Mutating a minibinder against a Pyricularia oryzae CENP-V/GFA domain protein

The target is a CENP-V/GFA domain-containing protein from Pyricularia oryzae.

Target sequence: MTTLRGHCVCGQVAYSVELDSAEDARTSLCHCTSCKRAFGTENGVTTKVPVQGFTYTRGTPKQHKQTGNGVIREFCGDCGAYLCEYGEAAAEKFRYVAWGSFDDQDRDKVPPKGEFFCSQRDGWMPEVPGVFHKQEIKE

Starting binder: YRLEDAKSAEEEMAILREMANDPDAAFAVEMFIDLYDRNLGMLSPRRREVYEVAKEARAKLRQ

Computed backbone of the complex, before any changes:
Amino acid sequence: MTTLRGHCVCGQVAYSVELDSAEDARTSLCHCTSCKRAFGTENGVTTKVPVQGFTYTRGTPKQHKQTGNGVIREFCGDCGAYLCEYGEAAAEKFRYVAWGSFDDQDRDKVPPKGEFFCSQRDGWMPEVPGVFHKQEIKE
Amino acid sequence: YRLEDAKSAEEEMAILREMANDPDAAFAVEMFIDLYDRNLGMLSPRRREVYEVAKEARAKLRQ
Repeated sequence: MTTLRGHCVCGQVAYSVELDSAEDARTSLCHCTSCKRAFGTENGVTTKVPVQGFTYTRGTPKQHKQTGNGVIREFCGDCGAYLCEYGEAAAEKFRYVAWGSFDDQDRDKVPPKGEFFCSQRDGWMPEVPGVFHKQEIKE
Repeated sequence: YRLEDAKSAEEEMAILREMANDPDAAFAVEMFIDLYDRNLGMLSPRRREVYEVAKEARAKLRQ
């Protein structure tokens, strides 16, 4: 049994994630354009968790549905901090938690295991060693 | 011809079917599915076929 906790920058929105095991959560970096824009950095770092264990314990996030791809993004409506995202088609299955919003003691429990859209990694950014790498999704 | 470097749907499906019989491949199949689960709204019909093959491989590896 593992519990991960986090909150937005101002603390008004907080959550907990209850897992049977830390192995039920997987963290990945994504270099796609949508992640760069959504996170405001070179990549987006998210932790995939089952939805059943994810609960907002304080406050309510604001939502935005991204046009064209069905991604729902949840963030603090007051401070703007990014909290999680998920595909509308998978809303009853899992959440992708913004890894940086975890409390410090919980981030160490869920280190990166994968790196996605590596073909779009900016040239100054080093590759994460020892994880799964996928260059792209193409037709 | 590893799943990480495969570029076509045909290559990915062939590799996934092979991986379904290799217990050492289970983690890679899980990560591949994590990528697709995040992008479900953007998958073409061809890429949805890849996704279904990946889920079949996962099911066999979890037995």

All structures and binding changes here are computed predictions, not laboratory measurements.

What does Tyr1Gln + Glu4Arg + Phe32Asn do to the starting binder?

Prediction: The mutations are expected to help, and this design becomes the parent, the base for further changes. In the binder's opening loop, Gln1 contacts target Phe132 and His133, where tyrosine had no stable partner. Arg4 stays against target His133 and adds a salt bridge to Glu127, despite the like charge of nearby Arg121. On helix 2, Asn32 still meets target Phe132 and adds a hydrogen bond to Lys134. Any of the three could contribute.

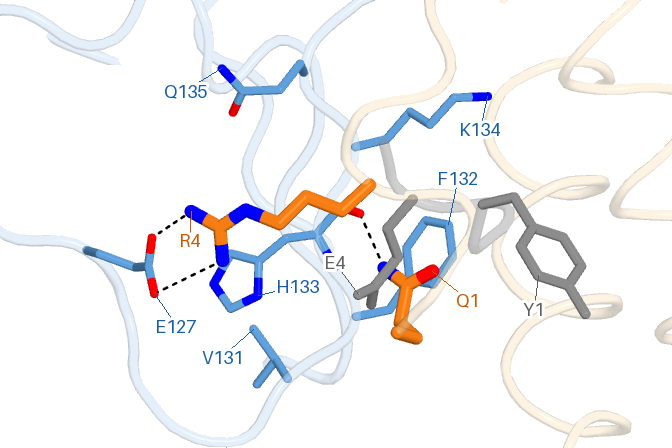
Glu4Arg and Tyr1Gln near target Glu127, Phe132 and His133, with old side chains gray, new ones orange and target residues blue. The close-ups each come from a single predicted structure, whose polar contacts are dashed; the text goes by what most predictions agree on, which may be fewer bonds.

How does Phe27Leu + Arg38Gln, both on helix 2, compare with the parent?

Prediction: The pair is predicted to strengthen binding and is carried forward. Leu27 gives up phenylalanine's contact with target Lys113. Gln38 trades a salt bridge with target Glu85 for hydrogen bonds to Glu85 and Thr46, while staying against Tyr96. A neutral amide may suit this polar site, though neither mutation is tested alone.

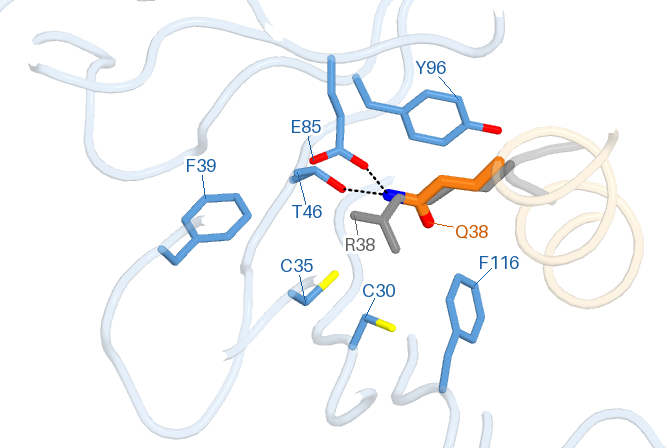
Arg38Gln beside target Thr46, Glu85 and Tyr96.

What follows from Asp34Asn + Gln38Arg?

Prediction: This design is expected to reduce affinity sharply. Asp34, on helix 2, forms salt bridges with target Arg26 and Lys48, and neutral asparagine loses both. Arg38 regains its bridge to target Glu85 but drops the bond to Thr46. The missing negative charge is a plausible cause, although the reversal at 38 may share the blame.

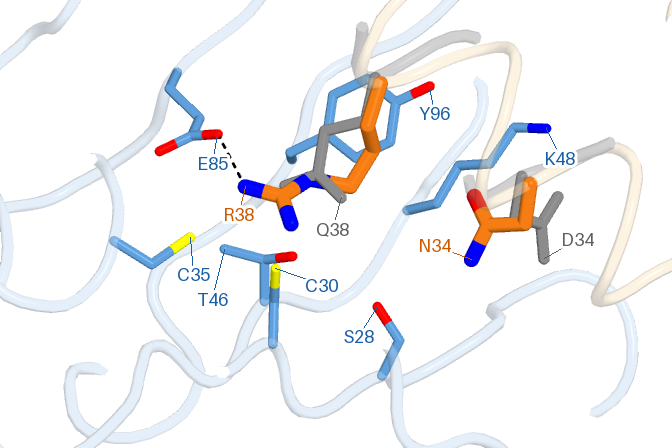
Asp34Asn and Gln38Arg among target Lys48, Glu85 and Tyr96.

What is the effect of Leu3Asp in the opening loop?

Prediction: It is expected to hurt badly. Leu3 rests against target Phe132, whereas aspartate finds no lasting partner. Neighbouring Arg4 also loses its salt bridge to target Glu127 and its packing against His133. A hydrophobic side chain here probably helps seat the loop on the aromatic ring.

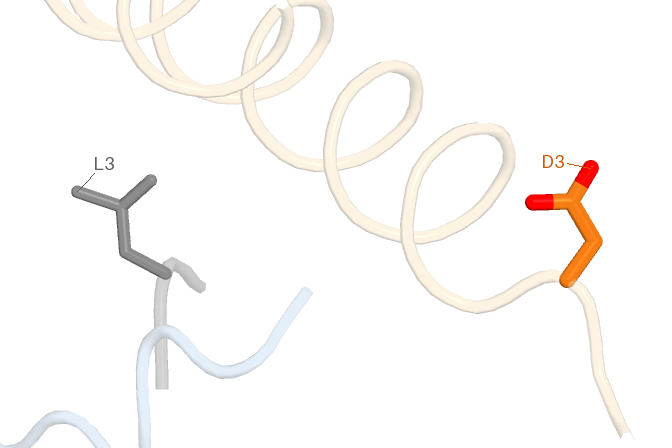
Leu3Asp, with the old binder laid onto the new pose and no target residue close enough to draw.

How does the binder fare with Asp34Gln + Met42Gln?

Prediction: Binding is predicted to weaken. Gln34 hydrogen-bonds to target Arg26 but cannot replace aspartate's two salt bridges, and binder Asp37 stops packing against target Lys48 and Phe94. Gln42 meets target Asn69 just as methionine does, so position 34 is the likelier cause.

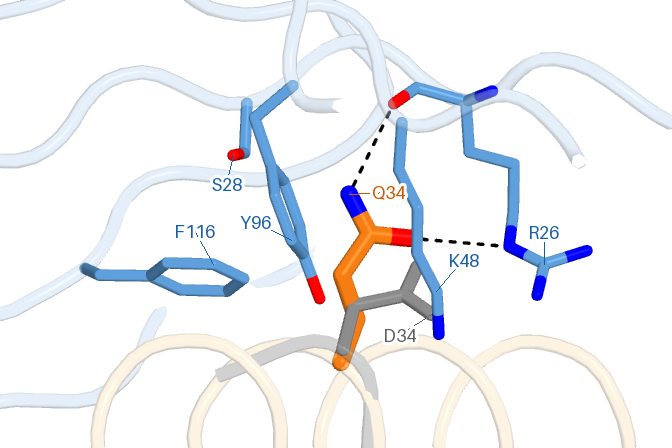
Asp34Gln near target Arg26, Lys48 and Phe116.

What happens with Glu30Val + Leu40Arg on helix 2?

Prediction: These mutations are expected to hurt greatly. In the parent, Glu30 pairs with target Arg26 and Leu40 lies against target Ala89. The variant cannot be placed reliably, so its contacts are unknown. Removing a salt bridge could be costly, as could putting a charge at a small nonpolar contact.

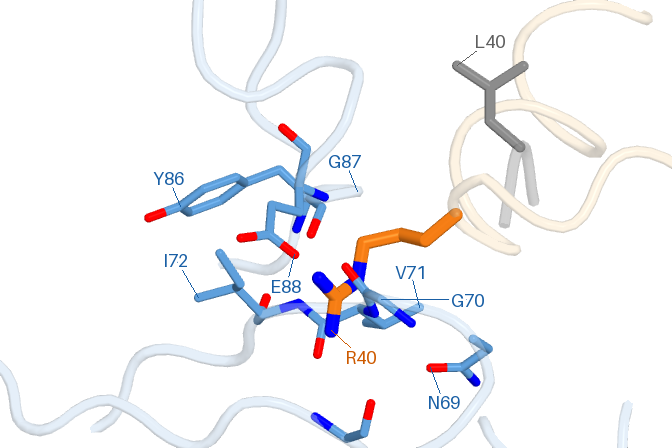
Leu40Arg, laid onto the earlier design's pose, near target Asn69, Tyr86 and Glu88.

What comes of Met31Leu + Asp34Glu?

Prediction: The pair is predicted to weaken binding substantially. Leu31 keeps all of methionine's target partners and adds Gly114. Glu34 retains the salt bridge to target Lys48 but loses the one to Arg26. Charge alone may therefore be insufficient at 34, with aspartate's shorter reach also mattering, though branched leucine could fit poorly too.

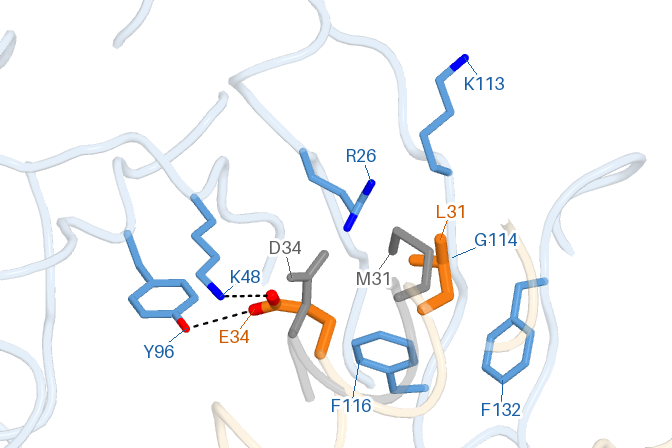
Met31Leu and Asp34Glu with target Arg26, Lys48, Phe116 and Phe132.

How does Arg4Lys + Ala9Val + Met31Glu affect the design?

Prediction: It is expected to reduce affinity severely, and no dependable bound structure emerges. In the parent, Arg4 pairs with target Glu127, Ala9 on helix 1 meets target Glu139, and Met31 nestles among target Arg26, Lys113, Phe116 and Phe132. A carboxylate against those aromatic rings seems unfavorable, but the three effects cannot be separated.

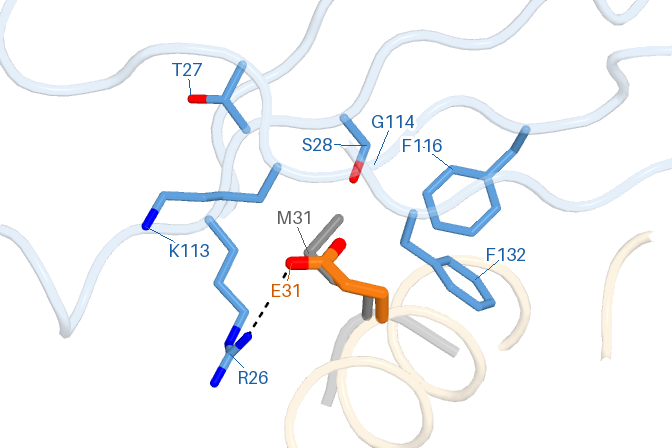
Met31Glu amid target Arg26, Lys113, Phe116 and Phe132.

What does Arg4Ser do on its own?

Prediction: This mutation is expected to hurt considerably. Serine still touches target His133, but the salt bridge to Glu127 and the backbone hydrogen bond to Gln135 disappear. Binder Asn32 also slips off target Phe132. The loop may be left with too little to hold it.

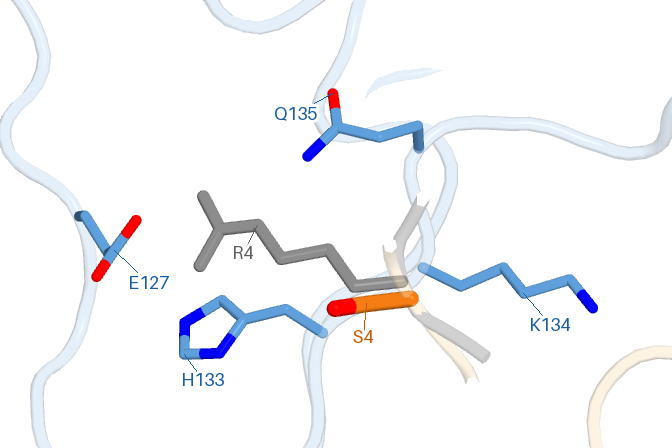
Arg4Ser beside target Glu127, His133 and Gln135.

What results from Leu35Glu + Gly41Ser on helix 2?

Prediction: Binding is predicted to weaken markedly. Leu35 sits among target Phe116, Phe117, Lys134 and Ile137, of which glutamate keeps only Phe116 and Ile137. Ser41 adds a hydrogen bond to the backbone of target Asn69, which glycine only grazes. The cost of a charge in a largely hydrophobic patch probably dominates.

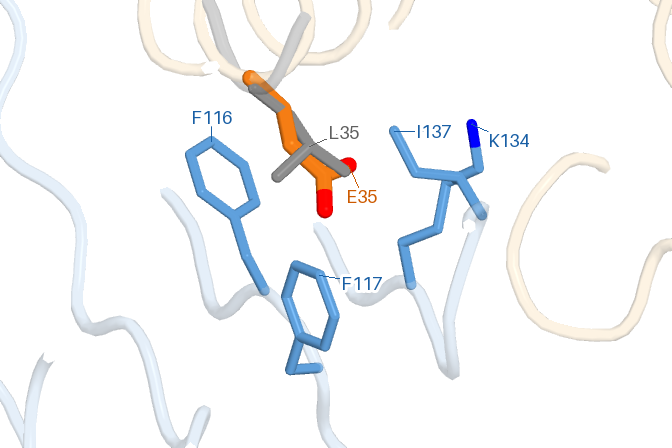
Leu35Glu among target Phe116, Phe117, Lys134 and Ile137.

Where does Arg4His + Ser44Ala leave the binder?

Prediction: The combination is expected to reduce affinity greatly. His4 hydrogen-bonds to target His133 and Gln135 but lacks the bridge to Glu127. Ala44, in the loop after helix 2, has no hydroxyl to keep serine's bond to target Glu139, and binder Ala9 loses its backbone bond to that same residue. Either mutation could be responsible.

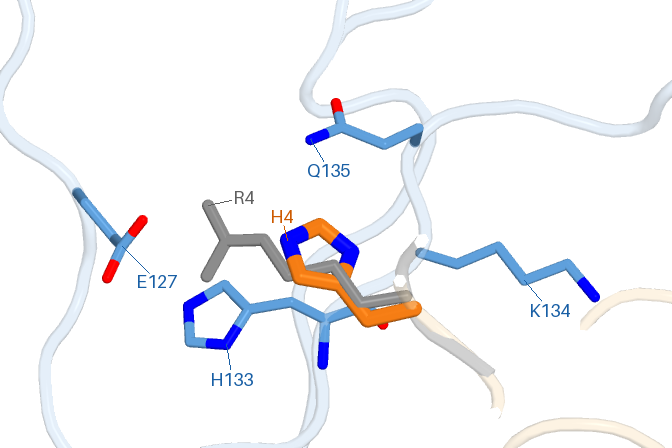
Arg4His next to target Glu127, His133 and Gln135.

What is the effect of Arg47Ser on helix 3?

Prediction: It is expected to enhance affinity, and the design becomes the parent. Arg47 leans on target Ile137 and Lys138 but brings its positive charge close to Lys134. Serine keeps the hydrogen bond to the backbone of target Lys138 and adds one to Glu139, while binder Ala6 and Ala9 gain contacts with target Lys138. Less repulsion and the new contacts plausibly outweigh the lost packing.

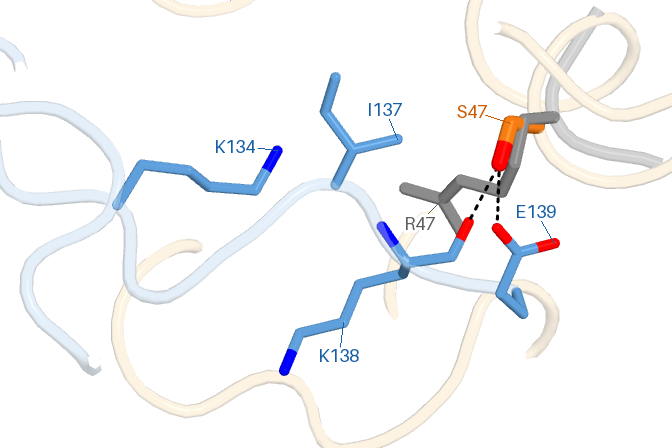
Arg47Ser with target Lys134, Ile137, Lys138 and Glu139.

How does this parent respond to Met31Ser?

Prediction: The mutation is predicted to weaken binding drastically. The variant has no trustworthy placement, but serine is presumably too small and polar to fill methionine's space against target Phe116 and Phe132. As a lone mutation, it shows that position 31 matters in its own right.

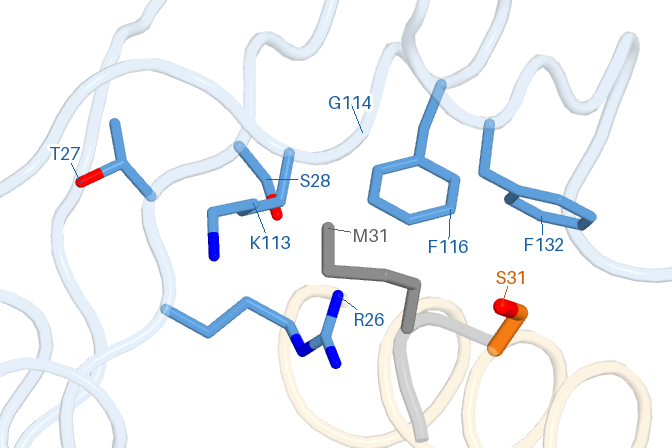
Met31Ser near target Arg26, Lys113, Phe116 and Phe132.

What does Val50Trp on helix 3 change?

Prediction: It is expected to hurt a great deal. Valine only brushes target Lys138, and tryptophan only brushes target Lys134, so local contacts do not explain the result. Farther away, binder Gln1 and Leu3 both leave target Phe132, suggesting that the bulky ring acts indirectly.

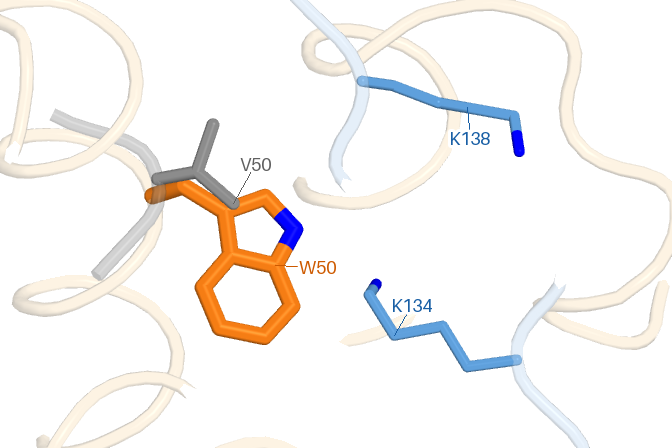
Val50Trp near target Lys134 and Lys138.

How does Asn32Ser + Asn39Trp + Ser44His fare?

Prediction: This design is expected to reduce affinity steeply. Ser32 scarcely reaches target Phe132 and Lys134, both of which asparagine engages. Position 39 moves from target Ile137 to Cys35 and Val71. His44 exchanges a hydrogen bond with target Glu139 for packing along Ile137, Lys138 and Glu139. The new contacts apparently fail to repay the losses.

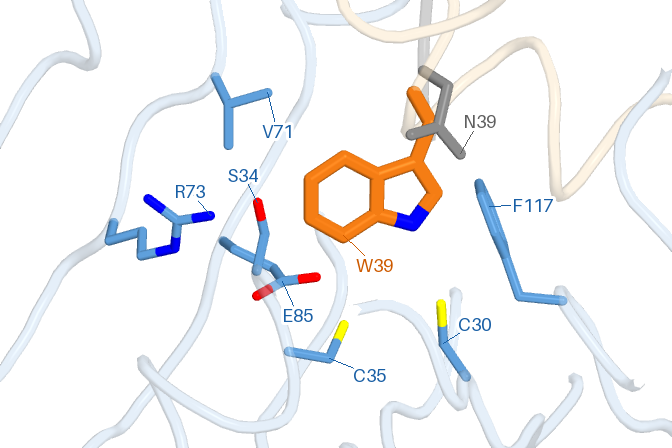
Asn39Trp beside target Cys35, Val71 and Phe117.

What happens with Ala6Leu + Glu30Asn + Asp37Ser?

Prediction: Binding is predicted to weaken severely, with no reliable complex to inspect. In the parent, Ala6 makes a backbone hydrogen bond with target Lys138, while Glu30 and Asp37 pair with target Arg26 and Lys48, respectively. Neutralizing both acids is a likely cause, though the larger residue at 6 may also interfere.

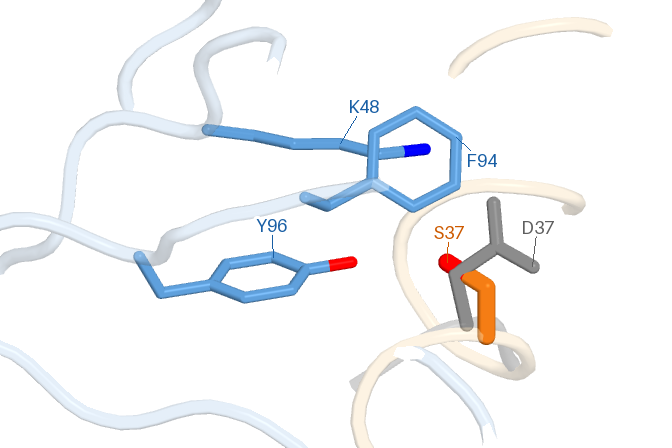
Asp37Ser, laid onto the earlier design's pose, with target Lys48, Phe94 and Tyr96.

What follows from Arg4Asp + Ala28Thr?

Prediction: Affinity is expected to stay about the same, and the parent is retained. Asp4 loses the bridge to target Glu127 but lies along His133, Lys134 and Gln135, hydrogen-bonding to Gln135. Thr28 touches target Phe132 as alanine does. A positive charge at 4 thus seems dispensable in this setting, perhaps because other contacts compensate.

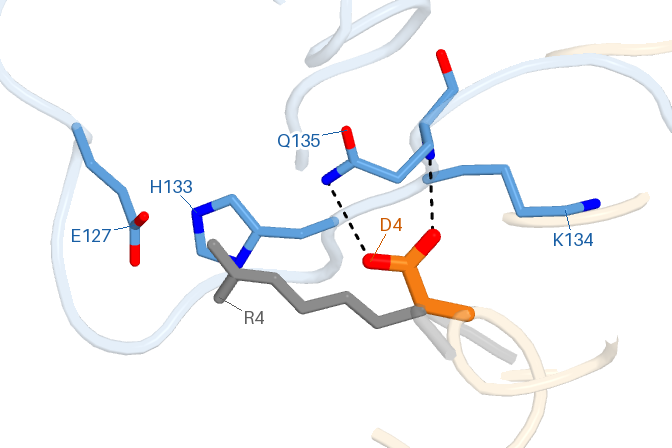
Arg4Asp with target Glu127, His133, Lys134 and Gln135.

The best design overall carries Tyr1Gln + Glu4Arg + Phe27Leu + Phe32Asn + Arg38Gln + Arg47Ser and is predicted to bind far more strongly than the starting binder.

Final sequence: QRLRDAKSAEEEMAILREMANDPDAALAVEMNIDLYDQNLGMLSPRSREVYEVAKEARAKLRQ

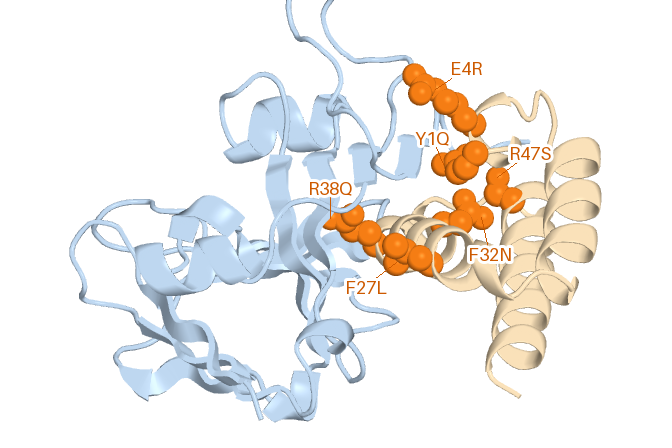
The whole final complex, with the target pale blue, the binder pale orange and side chains that differ from the start as orange spheres.

Against this target, the predictions favor a binder whose helix 2 combines hydrophobic and acidic side chains. Met31 and Leu35 cover target Phe116, Phe117, Phe132 and Ile137, while binder Glu30, Asp34 and Asp37 pair with target Arg26 and Lys48. The amides of binder Asn32 and Gln38 add hydrogen bonds. Of these positions, only 31 is tested alone.

Outside that helix, the predictions favor hydrophobic Leu3 against target Phe132, a residue at 4 that makes polar contacts beyond target His133, and small hydrogen-bonding side chains at 47 and probably 44, facing target Glu139. They argue against replacing Met31, placing an acid at 3 or 35, neutralizing the acids of helix 2, lengthening Asp34 or putting a bulky ring at 50.